# Reading a Minibinder Interface on a HAD Hydrolase

## The target and its site

The target is a HAD hydrolase of family IA from Bacillota, and the sequence shown may be only one of its domains. The binder is a 90-residue minibinder.

Target sequence: MISDKTELLIFDMDGLLVDTERVYLEGWLYALNKQHVAIAEAVVKSWVGKSFHDTHAYLMQVCHEEALCARIRKDREQYIYQCLENGTLSAMPYARDALQAAREYGYRTGLATSSLKKRSTAILAHLGLLSYLDIPVFADDVIKLKPYPDLYLEVLRRAQVPCEHAAAFEDSLTGVQAAVAAGIQTVRIPDHRFIDVEDTASDVDCAENLSCVRAMLEQLNT

Starting binder sequence: SYDLSASEIAAILSNAMMLYFDLLDSPDAKSPKNQRLMAKLAGIIAKLSFSLEATEAIERGEGDPGDGPIVYALNKAAIEQLKEVREELK

The site combines helix residues, among them the target's Phe52, His53, His56, Arg73, Lys118 and Asp140, with loop residues that include Ser114, Leu116, Ile143, Lys144, Leu145 and Tyr148. It therefore offers greasy patches, positive charges and exposed backbone. The binder meets it mostly with helix 1, while helix 3 adds contacts near Ile143 and Asp140.

Structures and outcomes alike are computed: every effect on binding described here is a modelled interface score, not a laboratory result. Each trial is compared with the baseline, the best design so far.

## Helix 1 beside Phe52, Leu116 and Ile143

Q: Trial 1 makes the edit Met18Glu, midway along the binder's helix 1. How does a negative charge do here?

A: It scores far below the baseline, which stays as it was. Met18 packs on the target's Phe52, Ser115 and Leu116. Glu18 keeps Phe52 and Leu116 but loses Ser115, and the binder's Asp22 loses its salt bridge with Lys118. A likely reason is that a charge suits the greasy Phe52 and Leu116 poorly.

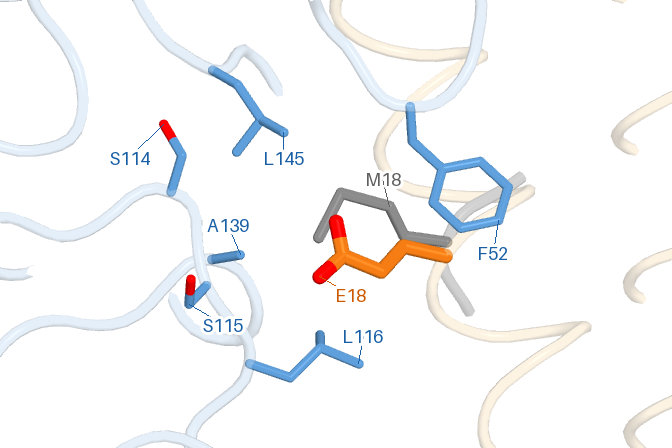
Met18Glu with the target's Phe52, Ser114, Ser115, Leu116, Ala139 and Leu145; old side chain gray, new one orange, target residues blue. Each close-up shows one of several predicted models, with close polar atoms joined by dashes; a bond that most other predictions lack is treated as absent in the text.

Q: Trial 2 makes the edit Ile12Trp, also on helix 1. Can this position take a large aromatic ring?

A: The edit scores far below the baseline, so Ile12 stays. Ile12 packs on the target's Ile143 and Lys144, whereas the model cannot place Trp12 with confidence, leaving no new contacts to read. Trp is much larger than Ile, and its bulk may be the problem.

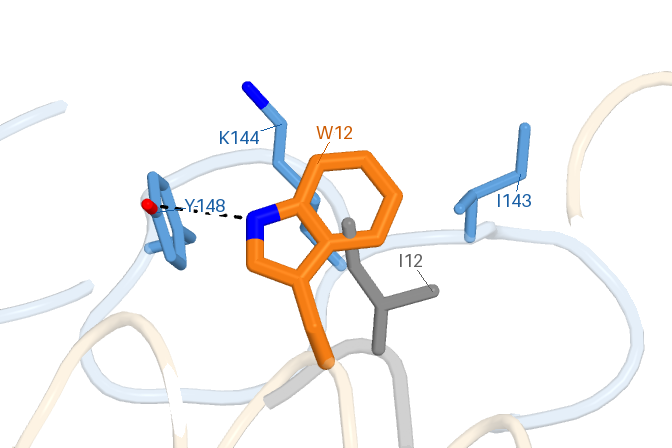
Ile12Trp with the target's Ile143, Lys144 and Tyr148.

Q: Trial 3 returns to position 18 with Met18Phe. Does an uncharged, aromatic side chain fit?

A: This one too lands far below the baseline, and Met18 is kept. Phe18 holds all three of Met18's contacts, Phe52, Ser115 and Leu116. The binder's Leu19 even gains Leu116, while Asp22 loses its salt bridge with Lys118. These contacts do not account for so large a drop.

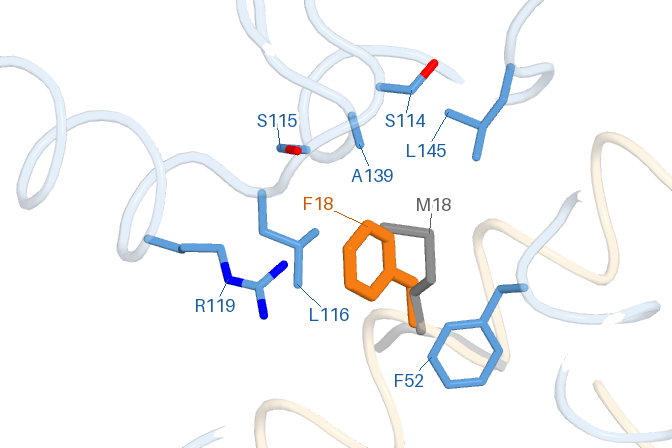
Met18Phe with the target's Phe52, Ser114, Ser115, Leu116, Arg119, Ala139 and Leu145.

## Helix 1 from Arg73 to Tyr148

Q: Trial 4 makes the edit Phe21Leu, one turn further along helix 1. Is a smaller greasy side chain enough?

A: It scores below the baseline, which is unchanged. Phe21 packs on the target's Phe52, His56, Ala70 and Arg73, but Leu21 reaches only Phe52 and Arg73. The salt bridge from Asp22 to Lys118 also goes. The smaller, non-aromatic side chain probably covers too little of this surface.

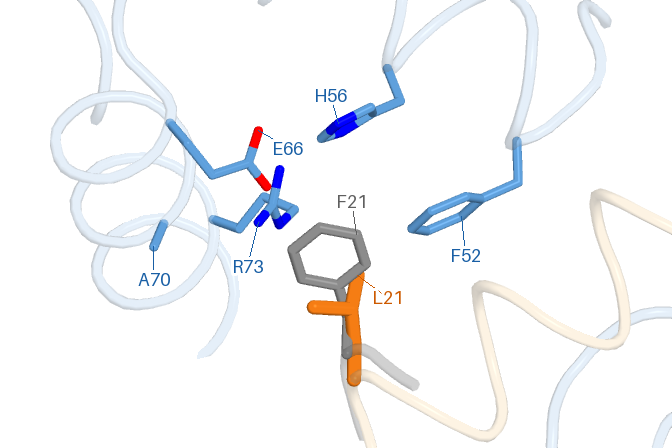
Phe21Leu with the target's Phe52, His56, Glu66, Ala70 and Arg73.

Q: Trial 5 makes the edit Ser7Leu, near the start of helix 1. What happens when a small polar residue becomes a greasy one?

A: It scores level with the baseline, so Ser7 remains. Ser7 hydrogen-bonds to the target's Tyr148 and packs on it. Leu7 gives up the hydrogen bond, still packs on Tyr148 and adds Pro147. The greasy contact may roughly repay the polar one.

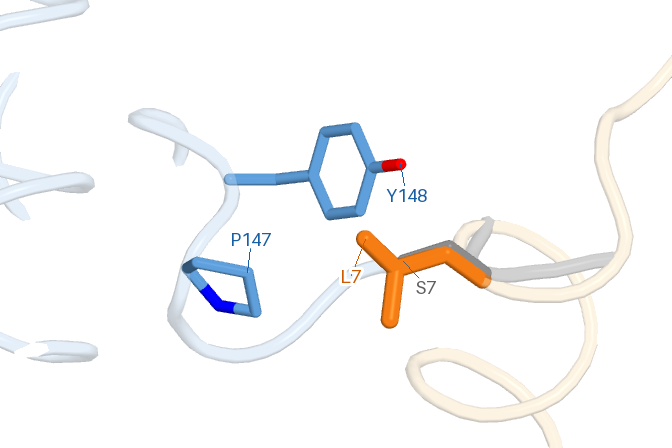
Ser7Leu with the target's Pro147 and Tyr148.

Q: Trial 6 makes the edit Ser14Asp, on helix 1. Does an acid do better or worse than the small hydroxyl?

A: The edit scores above the baseline and is carried forward. Ser14's side chain hydrogen-bonds to the backbone of the target's His53; Asp14's bonds to the backbone of both Phe52 and His53, and packs on Ser51. Elsewhere, the binder's Asp25 gains a salt bridge with Arg73, Asp22 loses the one with Lys118, and the binder's Leu52 leaves His53. The extra polar contacts plausibly outweigh those losses.

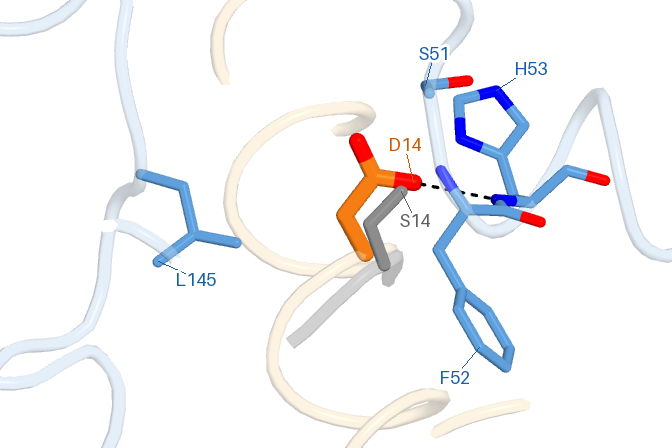
Ser14Asp with the target's Ser51, Phe52, His53 and Leu145.

## Positions 18 and 21 beside Ser114 and His56

Q: Trial 7 makes the edit Met18Gln, with Asp14 now in the baseline. Does a polar but uncharged side chain work at position 18?

A: On its own it scores far below the baseline, and Met18 stays. Gln18 still packs on Phe52 and Leu116 and gains a hydrogen bond to the backbone of the target's Ser114, but loses Ser115. Replacing a greasy side chain with a polar one may cost more here than the new bond returns.

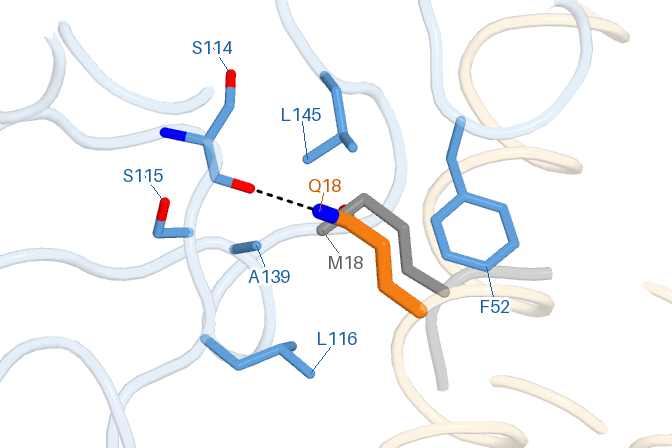
Met18Gln with the target's Phe52, Ser114, Ser115, Leu116, Ala139 and Leu145.

Q: Trial 8 makes Met18Gln/Phe21Tyr/Ala42Arg, two edits on helix 1 and one on helix 2. Does the company change the result?

A: The trio scores level with the baseline, so none of it is carried forward. Gln18 makes the same contacts as when alone. Tyr21 keeps Phe21's packing on Phe52, His56 and Arg73 and adds a hydrogen bond to His56. Neither Ala42 nor Arg42 holds a steady contact with the target. Tyr21's added polar contact may help offset Gln18, but the trial cannot separate it from Arg42.

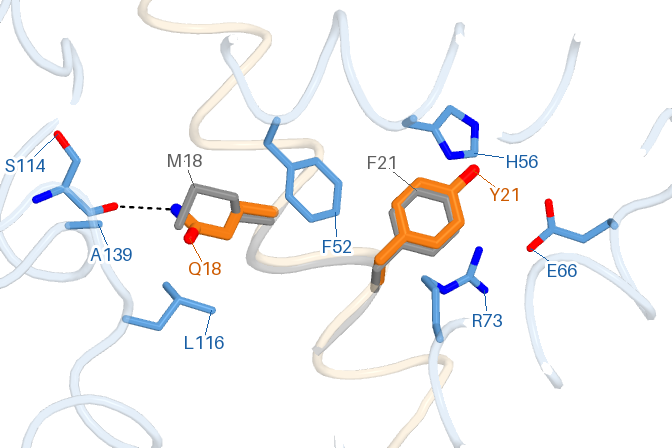
Met18Gln and Phe21Tyr with the target's Phe52, His56, Glu66, Arg73, Ser114, Leu116 and Ala139.

## The Lys144 and Ile143 edge

Q: Trial 9 makes Glu8Gly/Leu19His/Lys83Arg, two edits on helix 1 and one on helix 3. What do they do together?

A: They score far below the baseline, and all three are dropped. Glu8 packs on the target's Lys144 and Tyr148 and forms a salt bridge with Lys144; Gly8 keeps only the backbone hydrogen bond to Tyr148. His19 packs on Leu116 and Asp140, where Leu19 makes only slight contact with Leu116, and Arg83 stays on Ile143 as Lys83 does. Ala11 gains Leu145, but Ser7 loses its packing on Tyr148 and Asp25 its salt bridge with Arg73. Losing Glu8's charge opposite Lys144 is a likely contributor, though no single edit is isolated.

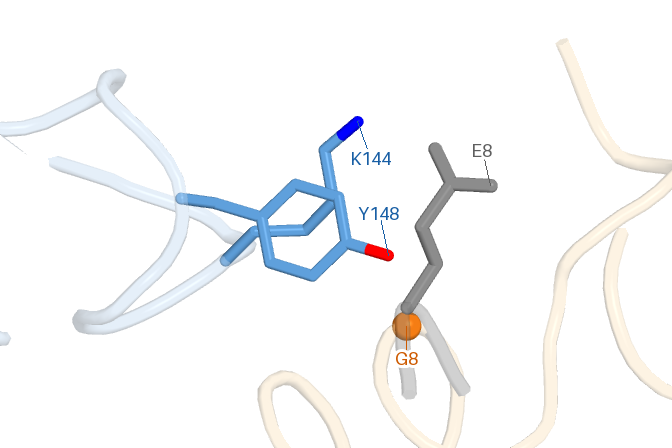
Glu8Gly with the target's Lys144 and Tyr148.

Q: Trial 10 makes the edit Ile12Gln. Is a polar side chain accepted at position 12?

A: It scores far below the baseline, and Ile12 is retained. The packing of Ile12 on Ile143 and Lys144 gives way to a Gln12 that the model cannot position reliably. A polar side chain is probably a poor match for the greasy Ile143.

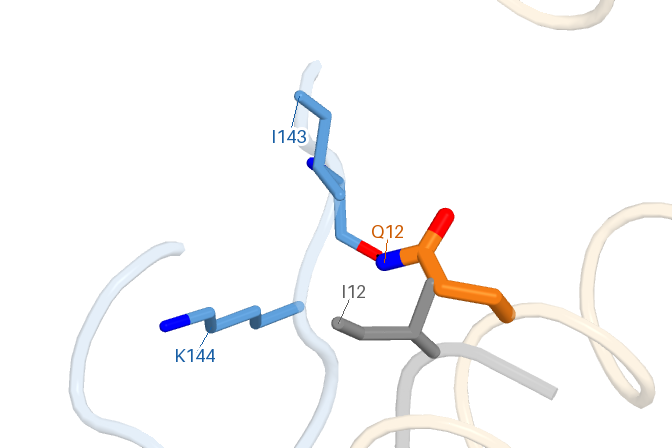
Ile12Gln with the target's Ile143 and Lys144.

## From the Phe52 patch to the Tyr148 end

Q: Trial 11 repeats Phe21Leu, this time with Asp14 present. Does the changed background matter?

A: Again the edit scores below the baseline, and Phe21 stays. Leu21 holds His56 and Arg73 but loses Phe52, and Met18 loses Ser115. As before, the smaller side chain without a ring likely leaves part of the surface uncovered.

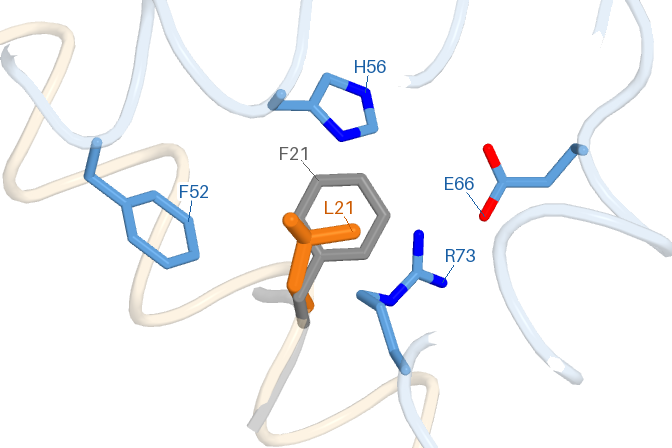
Phe21Leu with the target's Phe52, His56, Glu66 and Arg73.

Q: Trial 12 makes the edit Ser5Pro, in the loop before helix 1. Can a residue at the margin matter?

A: The design scores below the baseline, so Ser5 stays. Both Ser5 and Pro5 only graze the target's Tyr148, so the direct contact does not explain the drop. Further away, Ser7 loses its packing on Tyr148, Asn15 its hydrogen bond to the backbone of Ala139, and Arg86 its bond to the backbone of Asp140, while Asn15 gains Ile143. Those losses fit the result, but their cause stays open.

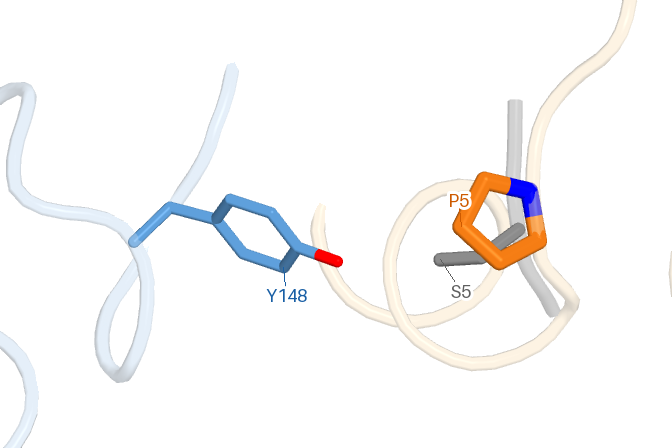
Ser5Pro with the target's Tyr148.

Q: Trial 13 makes the edit Ser7Tyr. Does an aromatic residue suit the neighborhood of Tyr148?

A: It scores far below the baseline, leaving Ser7 in place. Tyr7 still packs on the target's Tyr148 but loses the hydrogen bond. That loss alone is a weak explanation, since Leu7 loses it too and scores level; Tyr's greater bulk may be what hurts.

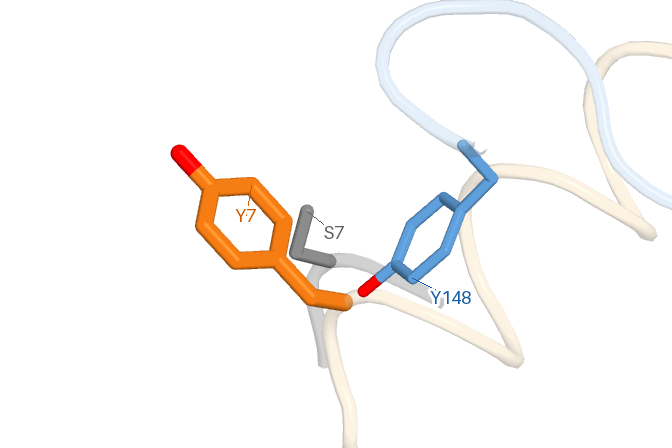
Ser7Tyr with the target's Tyr148.

Q: Trial 14 makes the edit Ala10Gln, on helix 1. Does a longer polar side chain find something to hold?

A: The score is level with the baseline, and Ala10 is kept. Ala10 has no steady contact with the target, and Gln10 makes only a marginal one with His53. So little new contact fits so little change.

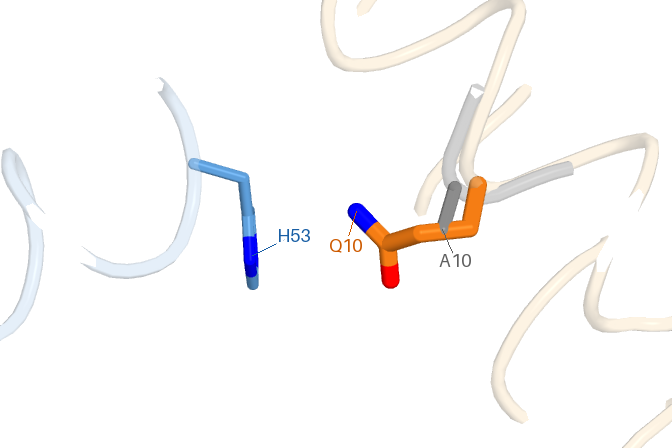
Ala10Gln with the target's His53.

## Several positions along helix 1

Q: Trial 15 makes Ile12Glu/Leu19Trp/Phe21Ser, all on helix 1. How does the helix take this set?

A: The set scores far below the baseline, and none of it is kept. Ile12's packing on Ile143 and Lys144, and Phe21's on Phe52, His56 and Arg73, can no longer be relied on, because the model places none of the three new side chains with confidence. Putting a charge at 12 and a small polar group at 21 likely removes useful greasy contact, but the shares cannot be divided.

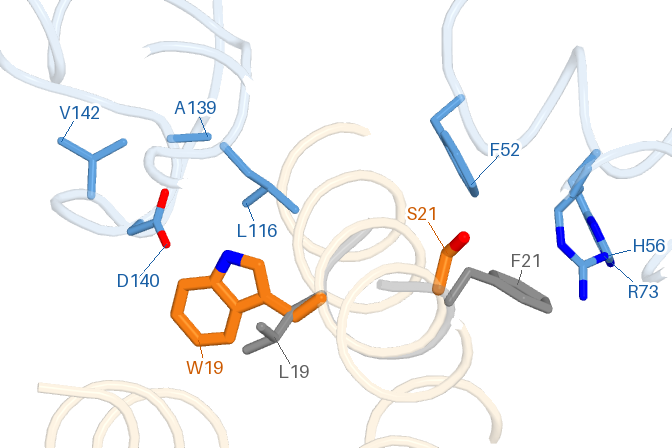
Phe21Ser and Leu19Trp, with the variant laid onto the earlier design's pose, and the target's Phe52, His56, Arg73, Leu116, Ala139, Asp140 and Val142.

Q: Trial 16 makes Met18Gln/Phe21Tyr/Asp25Phe, again all on helix 1. What does this combination do?

A: It scores above the baseline, and all three edits are carried forward with Asp14. Gln18 packs on Phe52 and Leu116 and hydrogen-bonds to the backbone of Ser114, giving up Ser115. Tyr21 keeps Phe21's contacts and adds Ala70. Phe25 trades Asp25's salt bridge with Arg73 for packing on Arg73 and Lys74, while Ala11 gains Leu145 and Asn15 gains Ala139. An aromatic ring can pack well against long, positively charged side chains, so Phe25 may contribute, but it is not tested alone.

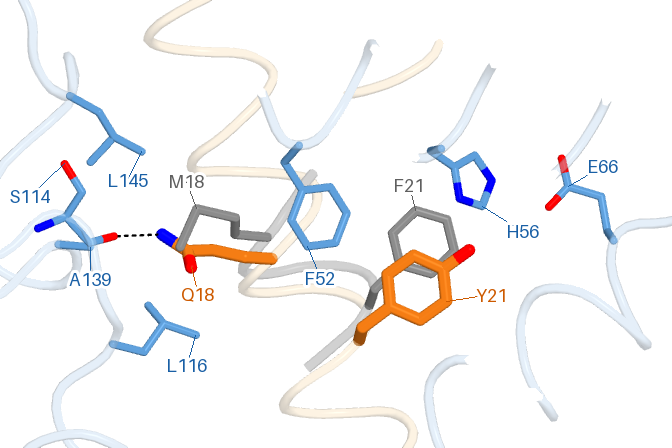
Met18Gln and Phe21Tyr with the target's Phe52, His56, Glu66, Ser114, Leu116, Ala139 and Leu145.

## The final design

The best design carries Ser14Asp, Met18Gln, Phe21Tyr and Asp25Phe, and scores far above the start. Its predicted interface is confident and includes the salt bridge between the binder's Asp22 and the target's Lys118.

Final binder sequence: SYDLSASEIAAILDNAMQLYYDLLFSPDAKSPKNQRLMAKLAGIIAKLSFSLEATEAIERGEGDPGDGPIVYALNKAAIEQLKEVREELK

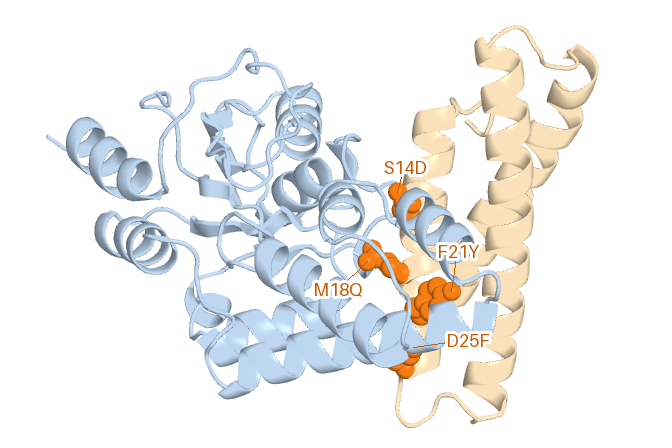
The whole final complex, target pale blue and binder pale orange, with the side chains that differ from the start as orange spheres.

## What this target wants from a binder

The predictions favor a helix whose side chains change character along its length. Position 12 wants Ile against Ile143 and Lys144; Trp and Gln each score far below. Position 21 wants an aromatic side chain over Phe52, His56 and Arg73: Leu falls short twice, while Tyr is tried only in combination. At position 14, Asp is favored for its hydrogen bonds to backbone near His53.

Position 18 depends on its partners. Glu, Phe and Gln each score far below as single edits, yet Gln belongs to the best design alongside Tyr21 and Phe25. Phe25 over Arg73 and Lys74 is promising but unproven alone, as is the need for Glu8 opposite Lys144. Near Tyr148, position 7 accepts Ser or Leu but not Tyr, and position 10 matters little.

Asn15 and Arg86 are never edited, but their side chains hydrogen-bond to target backbone in the final model, which makes them sensible to keep. The predictions advise against charge facing Phe52 and Leu116, bulk at positions 7 and 12, and judging position 18 without its neighbors.